# Nanobody variants against Vibrio NifW

The target is the nitrogenase-stabilizing/protective protein NifW from Vibrio.

Target sequence: MDHIDPEEFLEDLEELSTAEAFLDYFDIDYEPELVERKHIQLLRLFQKLLSSQPARLSEYRYYHQTLSIAYRQLALGREPAFDSHGCQSCHSTECGSLTVVEEERP

Starting nanobody, numbered sequentially rather than by an antibody scheme: QVQLVESGGGLVQAGGSLRLSCAASGRTASIYAAGWFRRAPGKEREFVATIIKILGITFYTDSVKGRFTISRDHAKNTVSLQMNSLRPEDTAVYYCAASTNYGDPQELEEFNYWGQGTRVTVSA

Co-folded model of the target and the binder:
């Protein structure tokens, strides 16, 4: 199995801005209505899980595995309790929307 | 290829705030991660805070969590560190750093571009 070039992979990721775009990029099947309702929670969980292994943040497989896990947890209704501190890293109103272009003022 | 210029250091009383800024120029599109390391007198440089371009993911050393906030301005190619609730233990020379390597953004060895450093002194 060939590894994708990290530079090319990371460049592709820069163009993704929505939960649906990430799921589509990694070919993860999802229920559109669920993601529309909970895209904020999905992206927040995805980002939190990605942070647990910082050395793998350039690996395609790591993102794919991590997003699959995050989506499965969301779909099973096992949303982790996000404390208000975690919400401070969000980039949108109500600490619910993660945008990769982030804003200084939520 | 990448030049980094820090600003914003100075003397401040404990409990006060400072904002450090780092302007990047040159081949900035290749930067994967940027942030701040510091060196207290008689100590080695240590990780403070970094941000990667992917999802704007941030990392902080434990002693600064909740007090320091790293941010970046894409349009101006700047990385800033807002330092609140400063303590005498935060006294150090603060270095802006950038990495074009795709390793752990918390590891000093991954950072291949460095600013000159700006001194922060927190008086009791």
């Amino acid at each position: 199995m060939d590894h994708i070039d990290p530079e090319e992979f990371l460049e592709d990721l820069e163009e993704l801005s929505t939960a649906e775009a990430f799921l589509d990029y990694f070919d993860i099947d999802y229920e559109p209505e669920l993601v529309e309702r909970k895209h904020i929670q999905l992206l927040r969980l995805f980002q939190k899980l990605l942070s647990s292994q910082p050395a793998r943040l350039s690996e395609y497989r790591y993102y794919h595995q991590t997003l699959s896990i995050a989506y499965r947890q969301l779909a099973l209704g096992r949303e982790p309790a996000f404390d208000s501190h975690g919400c401070q890293s969000c980039h949108s109103t109500e600490c619910g929307s993660l945008t990769v272009v982030e804003e200084e003022r939520p | 290829q990448v030049q980094l210029v820090e600003s914003g250091g100075g003397l401040v009383q404990a409990g006060g705030s400072l904002r450090l800024s780092c302007a990047a120029s040159g081949r900035t599109a290749s930067i994967y991660a940027a942030g701040w390391f510091r060196r207290a007198p008689g100590k080695e440089r240590e990780f403070v805070a970094t941000i990667i371009k992917i999802l704007g993911i941030t990392f902080y050393t434990d002693s600064v969590k909740g007090r320091f906030t790293i941010s970046r301005d894409h349009a101006k190619n700047t990385v800033s560190l807002q330092m609140n609730s400063l303590r005498p233990e935060d006294t150090a020379v603060y270095y802006c750093a950038a990495s074009t390597n795709y390793g752990d953004p918390q590891e000093l060895e991954e950072f291949n571009y460095w600013g000159q450093g700006t001194r922060v002194t927190v008086s009791a």

All structures and effects on binding described here are computed predictions, not laboratory measurements.

(1) With the starting nanobody as parent, I57R replaces a CDR2 isoleucine that rests against target Q47 and L50. Predicted binding is weaker, and the parent is kept. The variant cannot be placed reliably on the target, possibly because a long, charged side chain suits the nonpolar surface of L50 poorly.

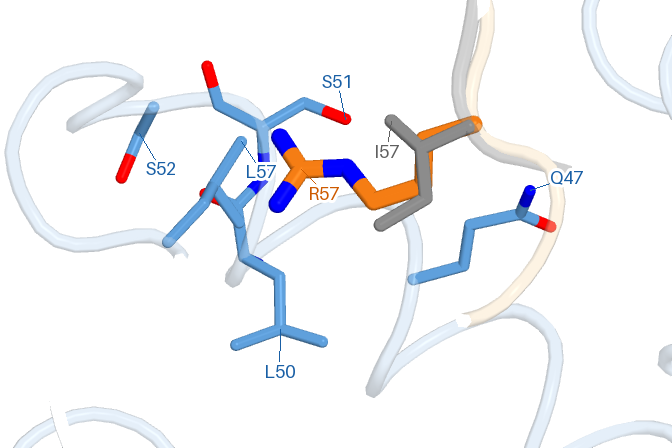
I57R overlaid on the parent's pose near target Q47 and L50, with the old side chain in gray, the new one in orange and target residues in blue. Dashes in these pictures mark polar contacts in a single prediction; the text counts only contacts that most of the models share.

(2) Q106Y changes a CDR3 glutamine that only grazes target P54. The change is expected to hurt and is dropped. No dependable binding arrangement emerges, and the glutamine's marginal contact does not explain why.

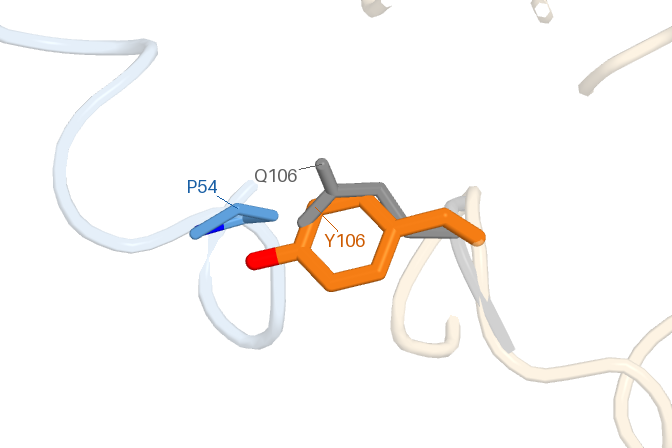
Q106Y overlaid on the parent's pose beside target P54.

(3) I57S is paired with Y102H in CDR3. Binder I57 contacts target Q47 and L50, while Y102 lies against target E7, L10 and S58 and makes a backbone hydrogen bond to S58. Predicted binding is reduced, so neither change is kept. The variant's placement is uncertain. Both changes remove nonpolar surface, and either could be responsible.

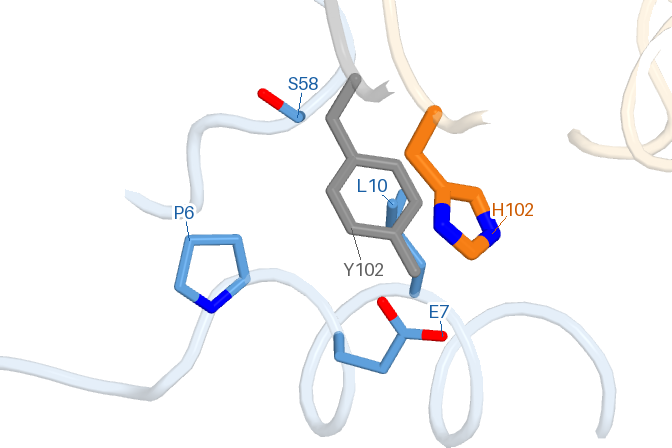
Y102H with target P6, E7, L10 and S58.

(4) P105D alters a CDR3 proline that sits against target P54. The result is a predicted loss, and the parent stays. The complex is not modelled reliably; aspartate may both spoil a nonpolar contact between two rings and loosen the loop.

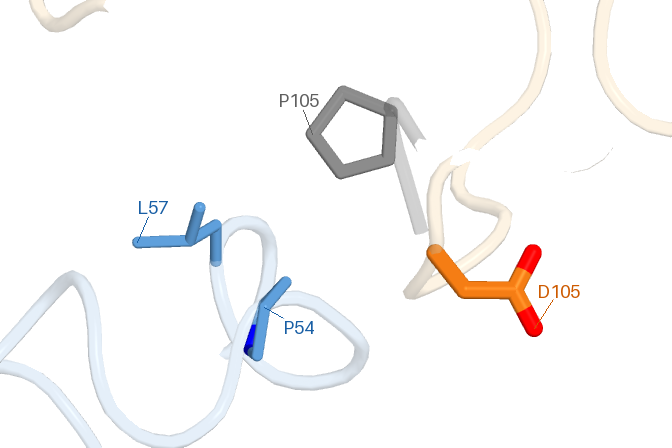
P105D overlaid on the parent's pose near target P54 and L57.

(5) Y32N in CDR1 is combined with D104K in CDR3. Binder Y32 touches target L10 and hydrogen-bonds to the backbone of target L57, while D104 brushes target P54 and A55. Predicted binding is essentially unchanged, and the parent is retained. The nanobody shifts: N32 has no stable contact, K104 meets target A55, and Y102 loses its backbone hydrogen bond to target S58. The changes may each be tolerated or may offset one another.

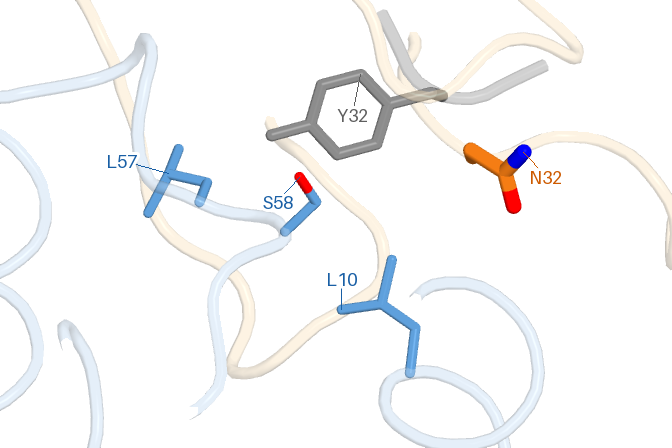
Y32N with target L10, L57 and S58.

(6) K53R replaces a CDR2 lysine that lies against target E14 and forms a salt bridge with it. Predicted binding is stronger, and this variant becomes the parent. R53 keeps both interactions and adds a salt bridge to target E7, which also gains a hydrogen bond from binder Y102. Arginine's broad guanidinium group probably engages the two glutamates more readily than lysine's single amine.

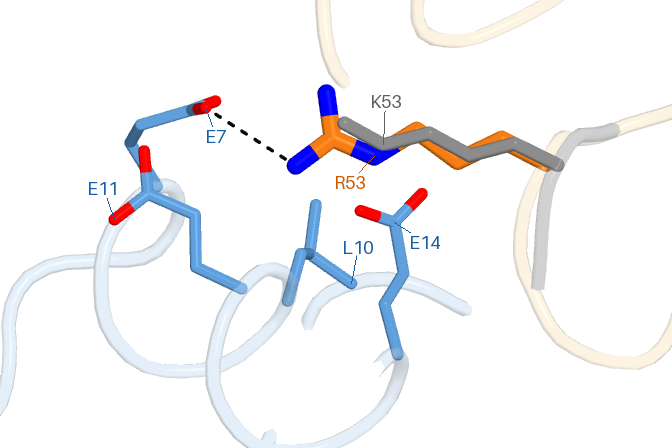
K53R with target E7, L10, E11 and E14.

(7) G56V adds a side chain at a CDR2 position with no consistent target contact. Predicted binding is about the same, so glycine stays. V56 only skims target Q47. Binder R53 and I57 pick up target L10 and L57, respectively, while binder L55 loses its packing against Q47, and these differences may cancel.

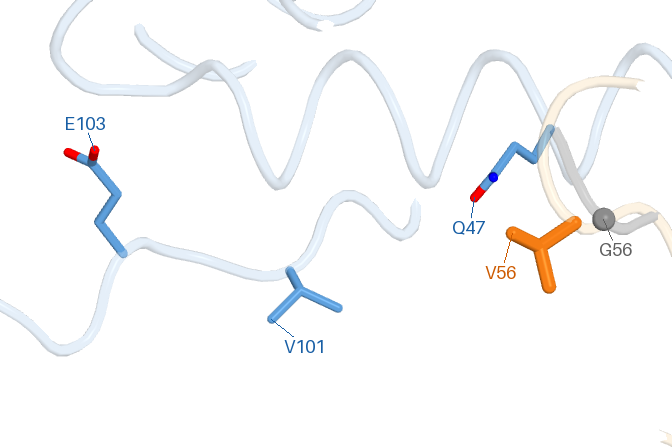
G56V with target Q47, V101 and E103.

(8) D104Y replaces the CDR3 aspartate, which in this parent rests on target A55. The variant is expected to be a much weaker binder and is set aside. It has no well-defined position on the target, which suggests that the loop depends on something aspartate supplies and tyrosine does not.

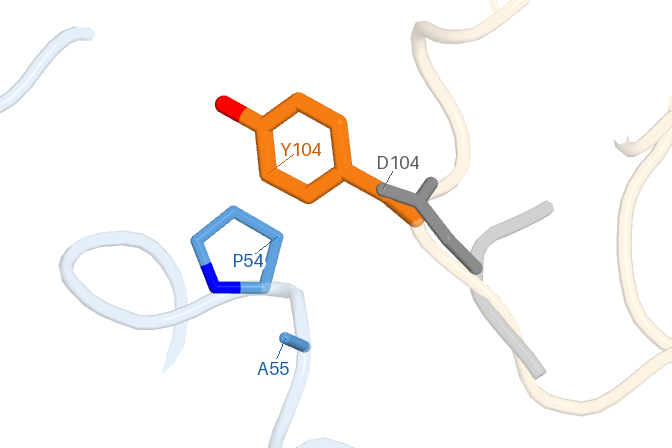
D104Y with target P54 and A55.

(9) I52A and I57L change CDR2 together. In the parent, I52 contacts target L57, and I57 contacts target L50 and S51. Predicted binding is improved, and both changes pass into the new parent. The nanobody repositions, leaving A52 only just in reach of target L57 and binder L57 against target Q47 and L57. Binder Y32 now meets target S58 and hydrogen-bonds to its backbone, D104 gains target P54, and L55 loses target F46. A smaller residue and a differently branched one may let the loops settle better, but neither can be credited alone.

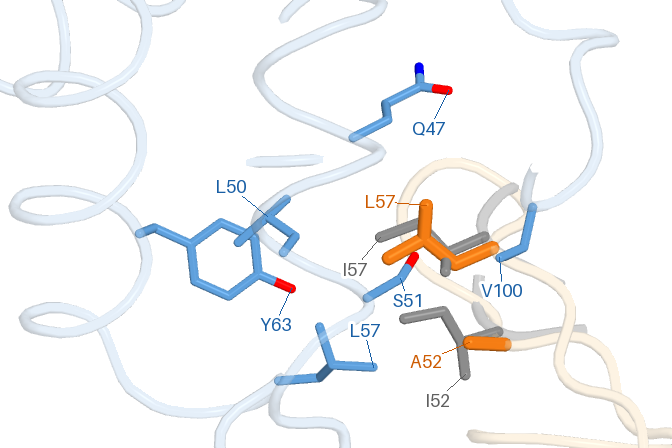
I52A and I57L with target Q47, L50, S51 and L57.

(10) R53H replaces the arginine that forms salt bridges with target E7 and E14. Predicted binding is much weaker, and the parent stands. No reliable complex is obtained. Histidine is shorter and mostly uncharged at neutral pH, so it probably cannot sustain those bridges.

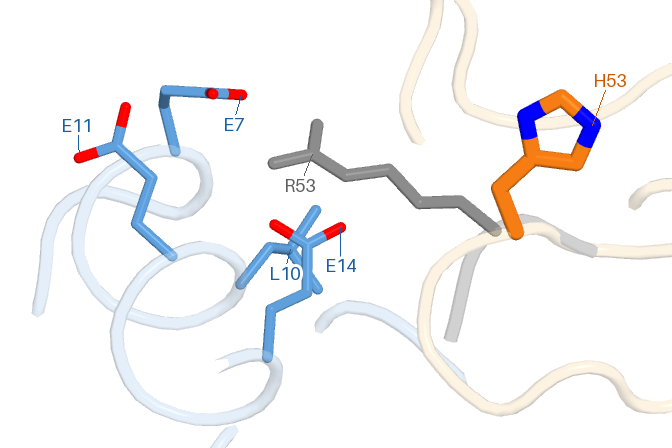
R53H overlaid on the parent's pose near target E7 and E14.

(11) R53F puts phenylalanine in place of the same arginine, the partner of target E7 and E14. A large predicted loss follows, and arginine is kept. The binding geometry is uncertain, but a nonpolar ring cannot pair with glutamates, which points to a need for positive charge here.

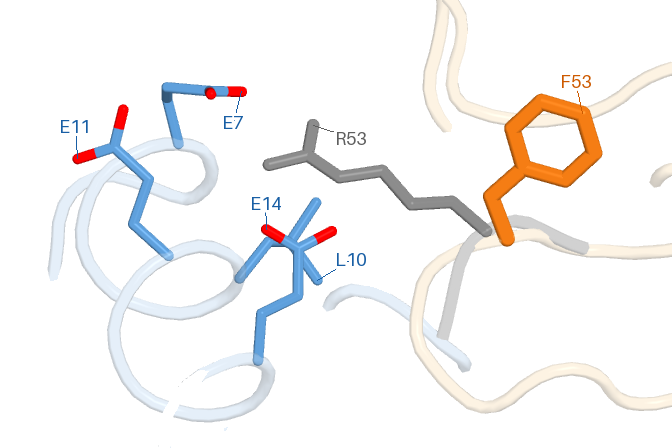
R53F overlaid on the parent's pose near target E7, L10 and E14.

(12) F59T changes a CDR2 phenylalanine that lies across target S51, P54 and L57. Predicted binding is sharply reduced, and the change is discarded. The variant finds no convincing fit, plausibly because threonine is too small and polar to cover this largely nonpolar patch.

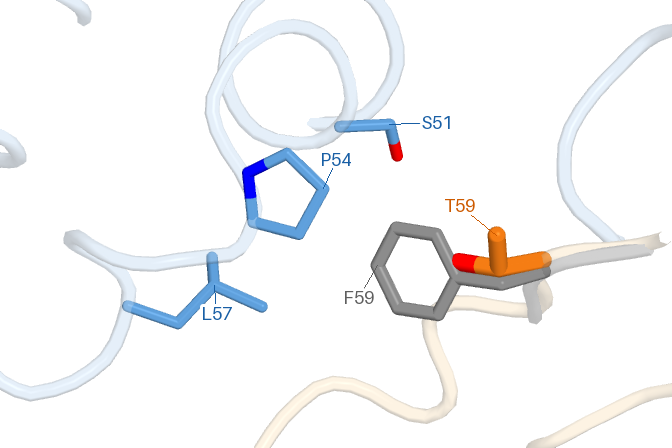
F59T overlaid on the parent's pose near target S51, P54 and L57.

(13) T58Y enlarges a CDR2 threonine that makes no lasting contact with the target. The change is expected to hurt considerably and is not kept. Y58 is modelled against target G96 and S97, with a hydrogen bond to the backbone of target C95. These added contacts lie outside the main site and do not account for the loss.

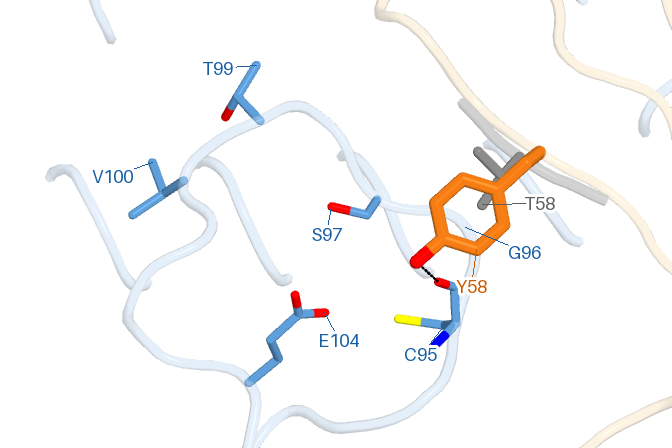
T58Y with target C95, G96 and S97.

(14) D104F replaces the aspartate that now contacts both target P54 and A55. Predicted binding is far weaker, so the parent remains. F104 finds no stable partner, and the nanobody moves. Binder L55 regains target F46 and a backbone hydrogen bond to target Q47, but binder Y32 loses its hold on target L10 and S58. Removing aspartate may alter CDR3 in a way that unsettles the other loops.

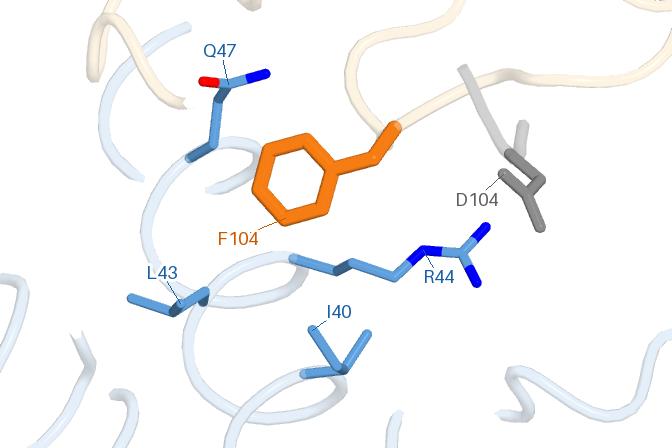
D104F with the parent overlaid on the variant's pose, near target I40, L43, R44 and Q47.

(15) L57S is combined with Y102H. Binder L57 touches target Q47 and L57, while Y102 lies against target P6, L10 and S58 and hydrogen-bonds to E7 and, through its backbone, to S58. The pair brings a large predicted loss and is dropped. No trustworthy placement results. As in variant 3, smaller, more polar side chains probably give up useful packing, though their effects cannot be separated.

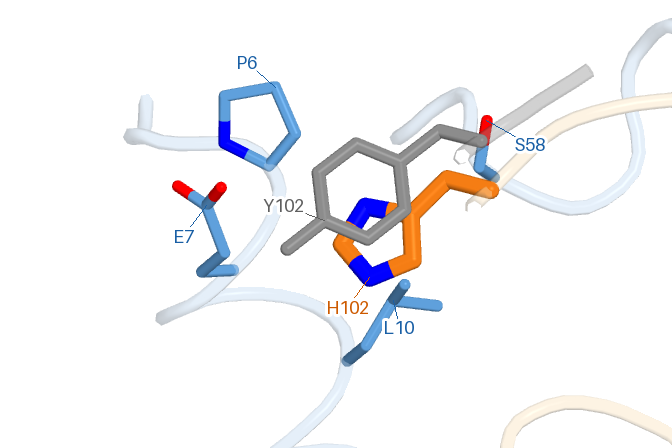
Y102H beside target P6, E7, L10 and S58.

(16) D104T puts a small, neutral residue in place of the aspartate against target P54 and A55. Predicted binding is greatly reduced, and aspartate stays. The variant's position is unresolved. Since threonine fares poorly too, bulk alone is unlikely to explain the losses at this position. Aspartate's charge or its influence on loop shape may matter, but the contacts do not settle this.

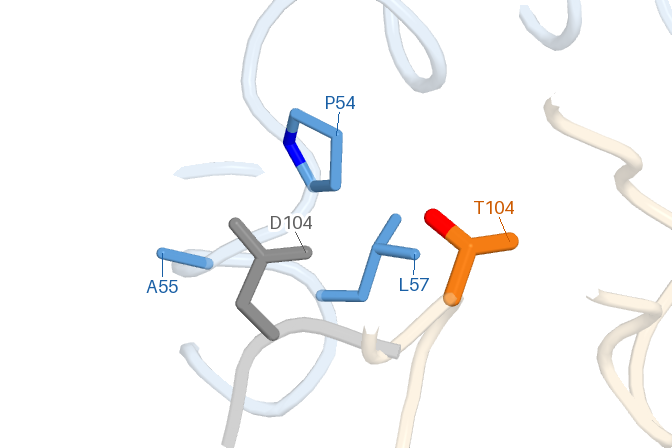
D104T overlaid on the parent's pose near target P54, A55 and L57.

(17) I54P changes a CDR2 isoleucine nestled among target L10, L13, E14 and Y63. There is a predicted gain, and the variant becomes the parent. Binder P54 keeps the same partners and its neighbour L55 gains target Y63, although Y32 loses its hydrogen bond to the backbone of target S58. Proline may stiffen the loop in a suitable shape while preserving nonpolar contact.

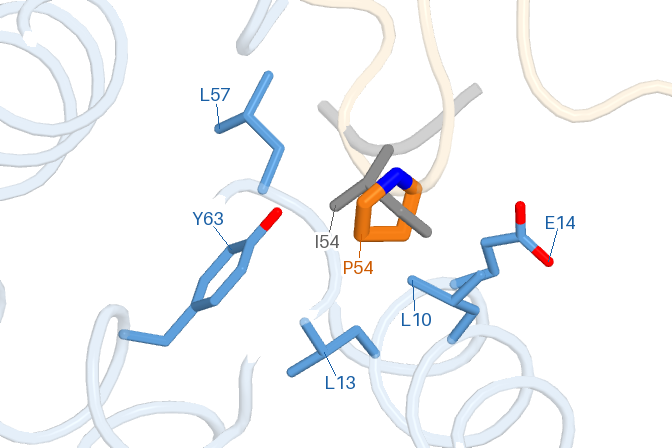
I54P with target L10, L13, E14 and Y63.

(18) L57Y replaces the binder leucine that now sits against target Q47, L50 and L57. This variant is expected to be a much weaker binder, and leucine is retained. Y57 still touches target L57 and hydrogen-bonds to target Y63, but gives up Q47 and L50. Binder L55 and F59 also lose target Y63 and S51, respectively. The larger ring apparently disrupts more packing than its hydrogen bond repays.

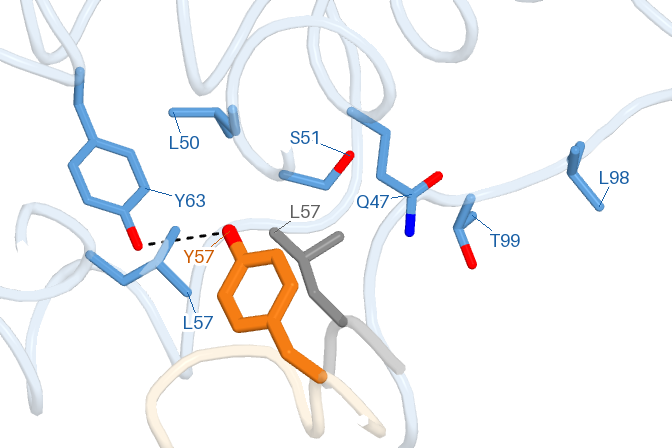
L57Y with target Q47, L50, S51, L57 and Y63.

The best design overall is variant 17, which carries I52A, K53R, I54P and I57L. Its predicted binding is much stronger than that of the starting nanobody, and its interface is modelled with confidence.

Final sequence: QVQLVESGGGLVQAGGSLRLSCAASGRTASIYAAGWFRRAPGKEREFVATIARPLGLTFYTDSVKGRFTISRDHAKNTVSLQMNSLRPEDTAVYYCAASTNYGDPQELEEFNYWGQGTRVTVSA

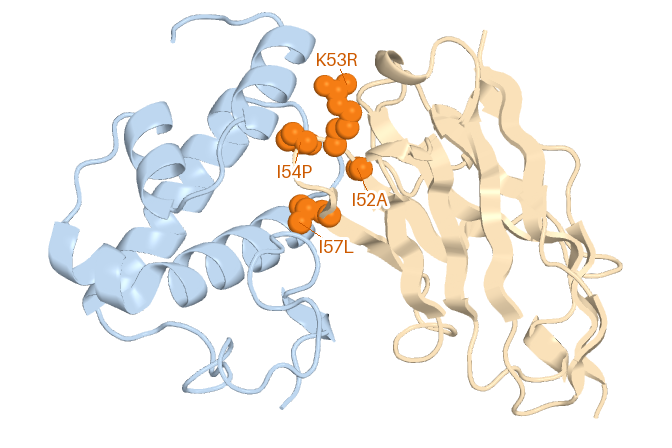
The whole final complex, with the target in pale blue, the nanobody in pale orange and side chains that differ from the start as orange spheres.

Against NifW, the predictions favor a largely nonpolar interface carried by CDR2 and CDR3, with arginine at binder position 53 to pair with target E7 and E14. They prefer proline to isoleucine at 54, against target L10, L13 and Y63, with binder L55 alongside on target F22 and Y63. Position 57 suits a medium-sized aliphatic residue, best as leucine together with alanine at 52. Position 59 suits a broad nonpolar ring over target S51, P54 and L57. In CDR3, the favored residues are tyrosine at 102, which both packs and hydrogen-bonds, and aspartate at 104 and proline at 105, which meet the target loop around P54. Binder Y32 adds contact from CDR1 but appears replaceable, at least in combination with D104K.

The predictions disfavor histidine or phenylalanine at binder position 53, arginine or tyrosine at 57, threonine at 59, aspartate at 105, and serine at 57 paired with histidine at 102. They also argue against tyrosine, phenylalanine or threonine at 104, and against tyrosine at 58 or 106, even though the original residues at those last two positions make little or no contact with the target.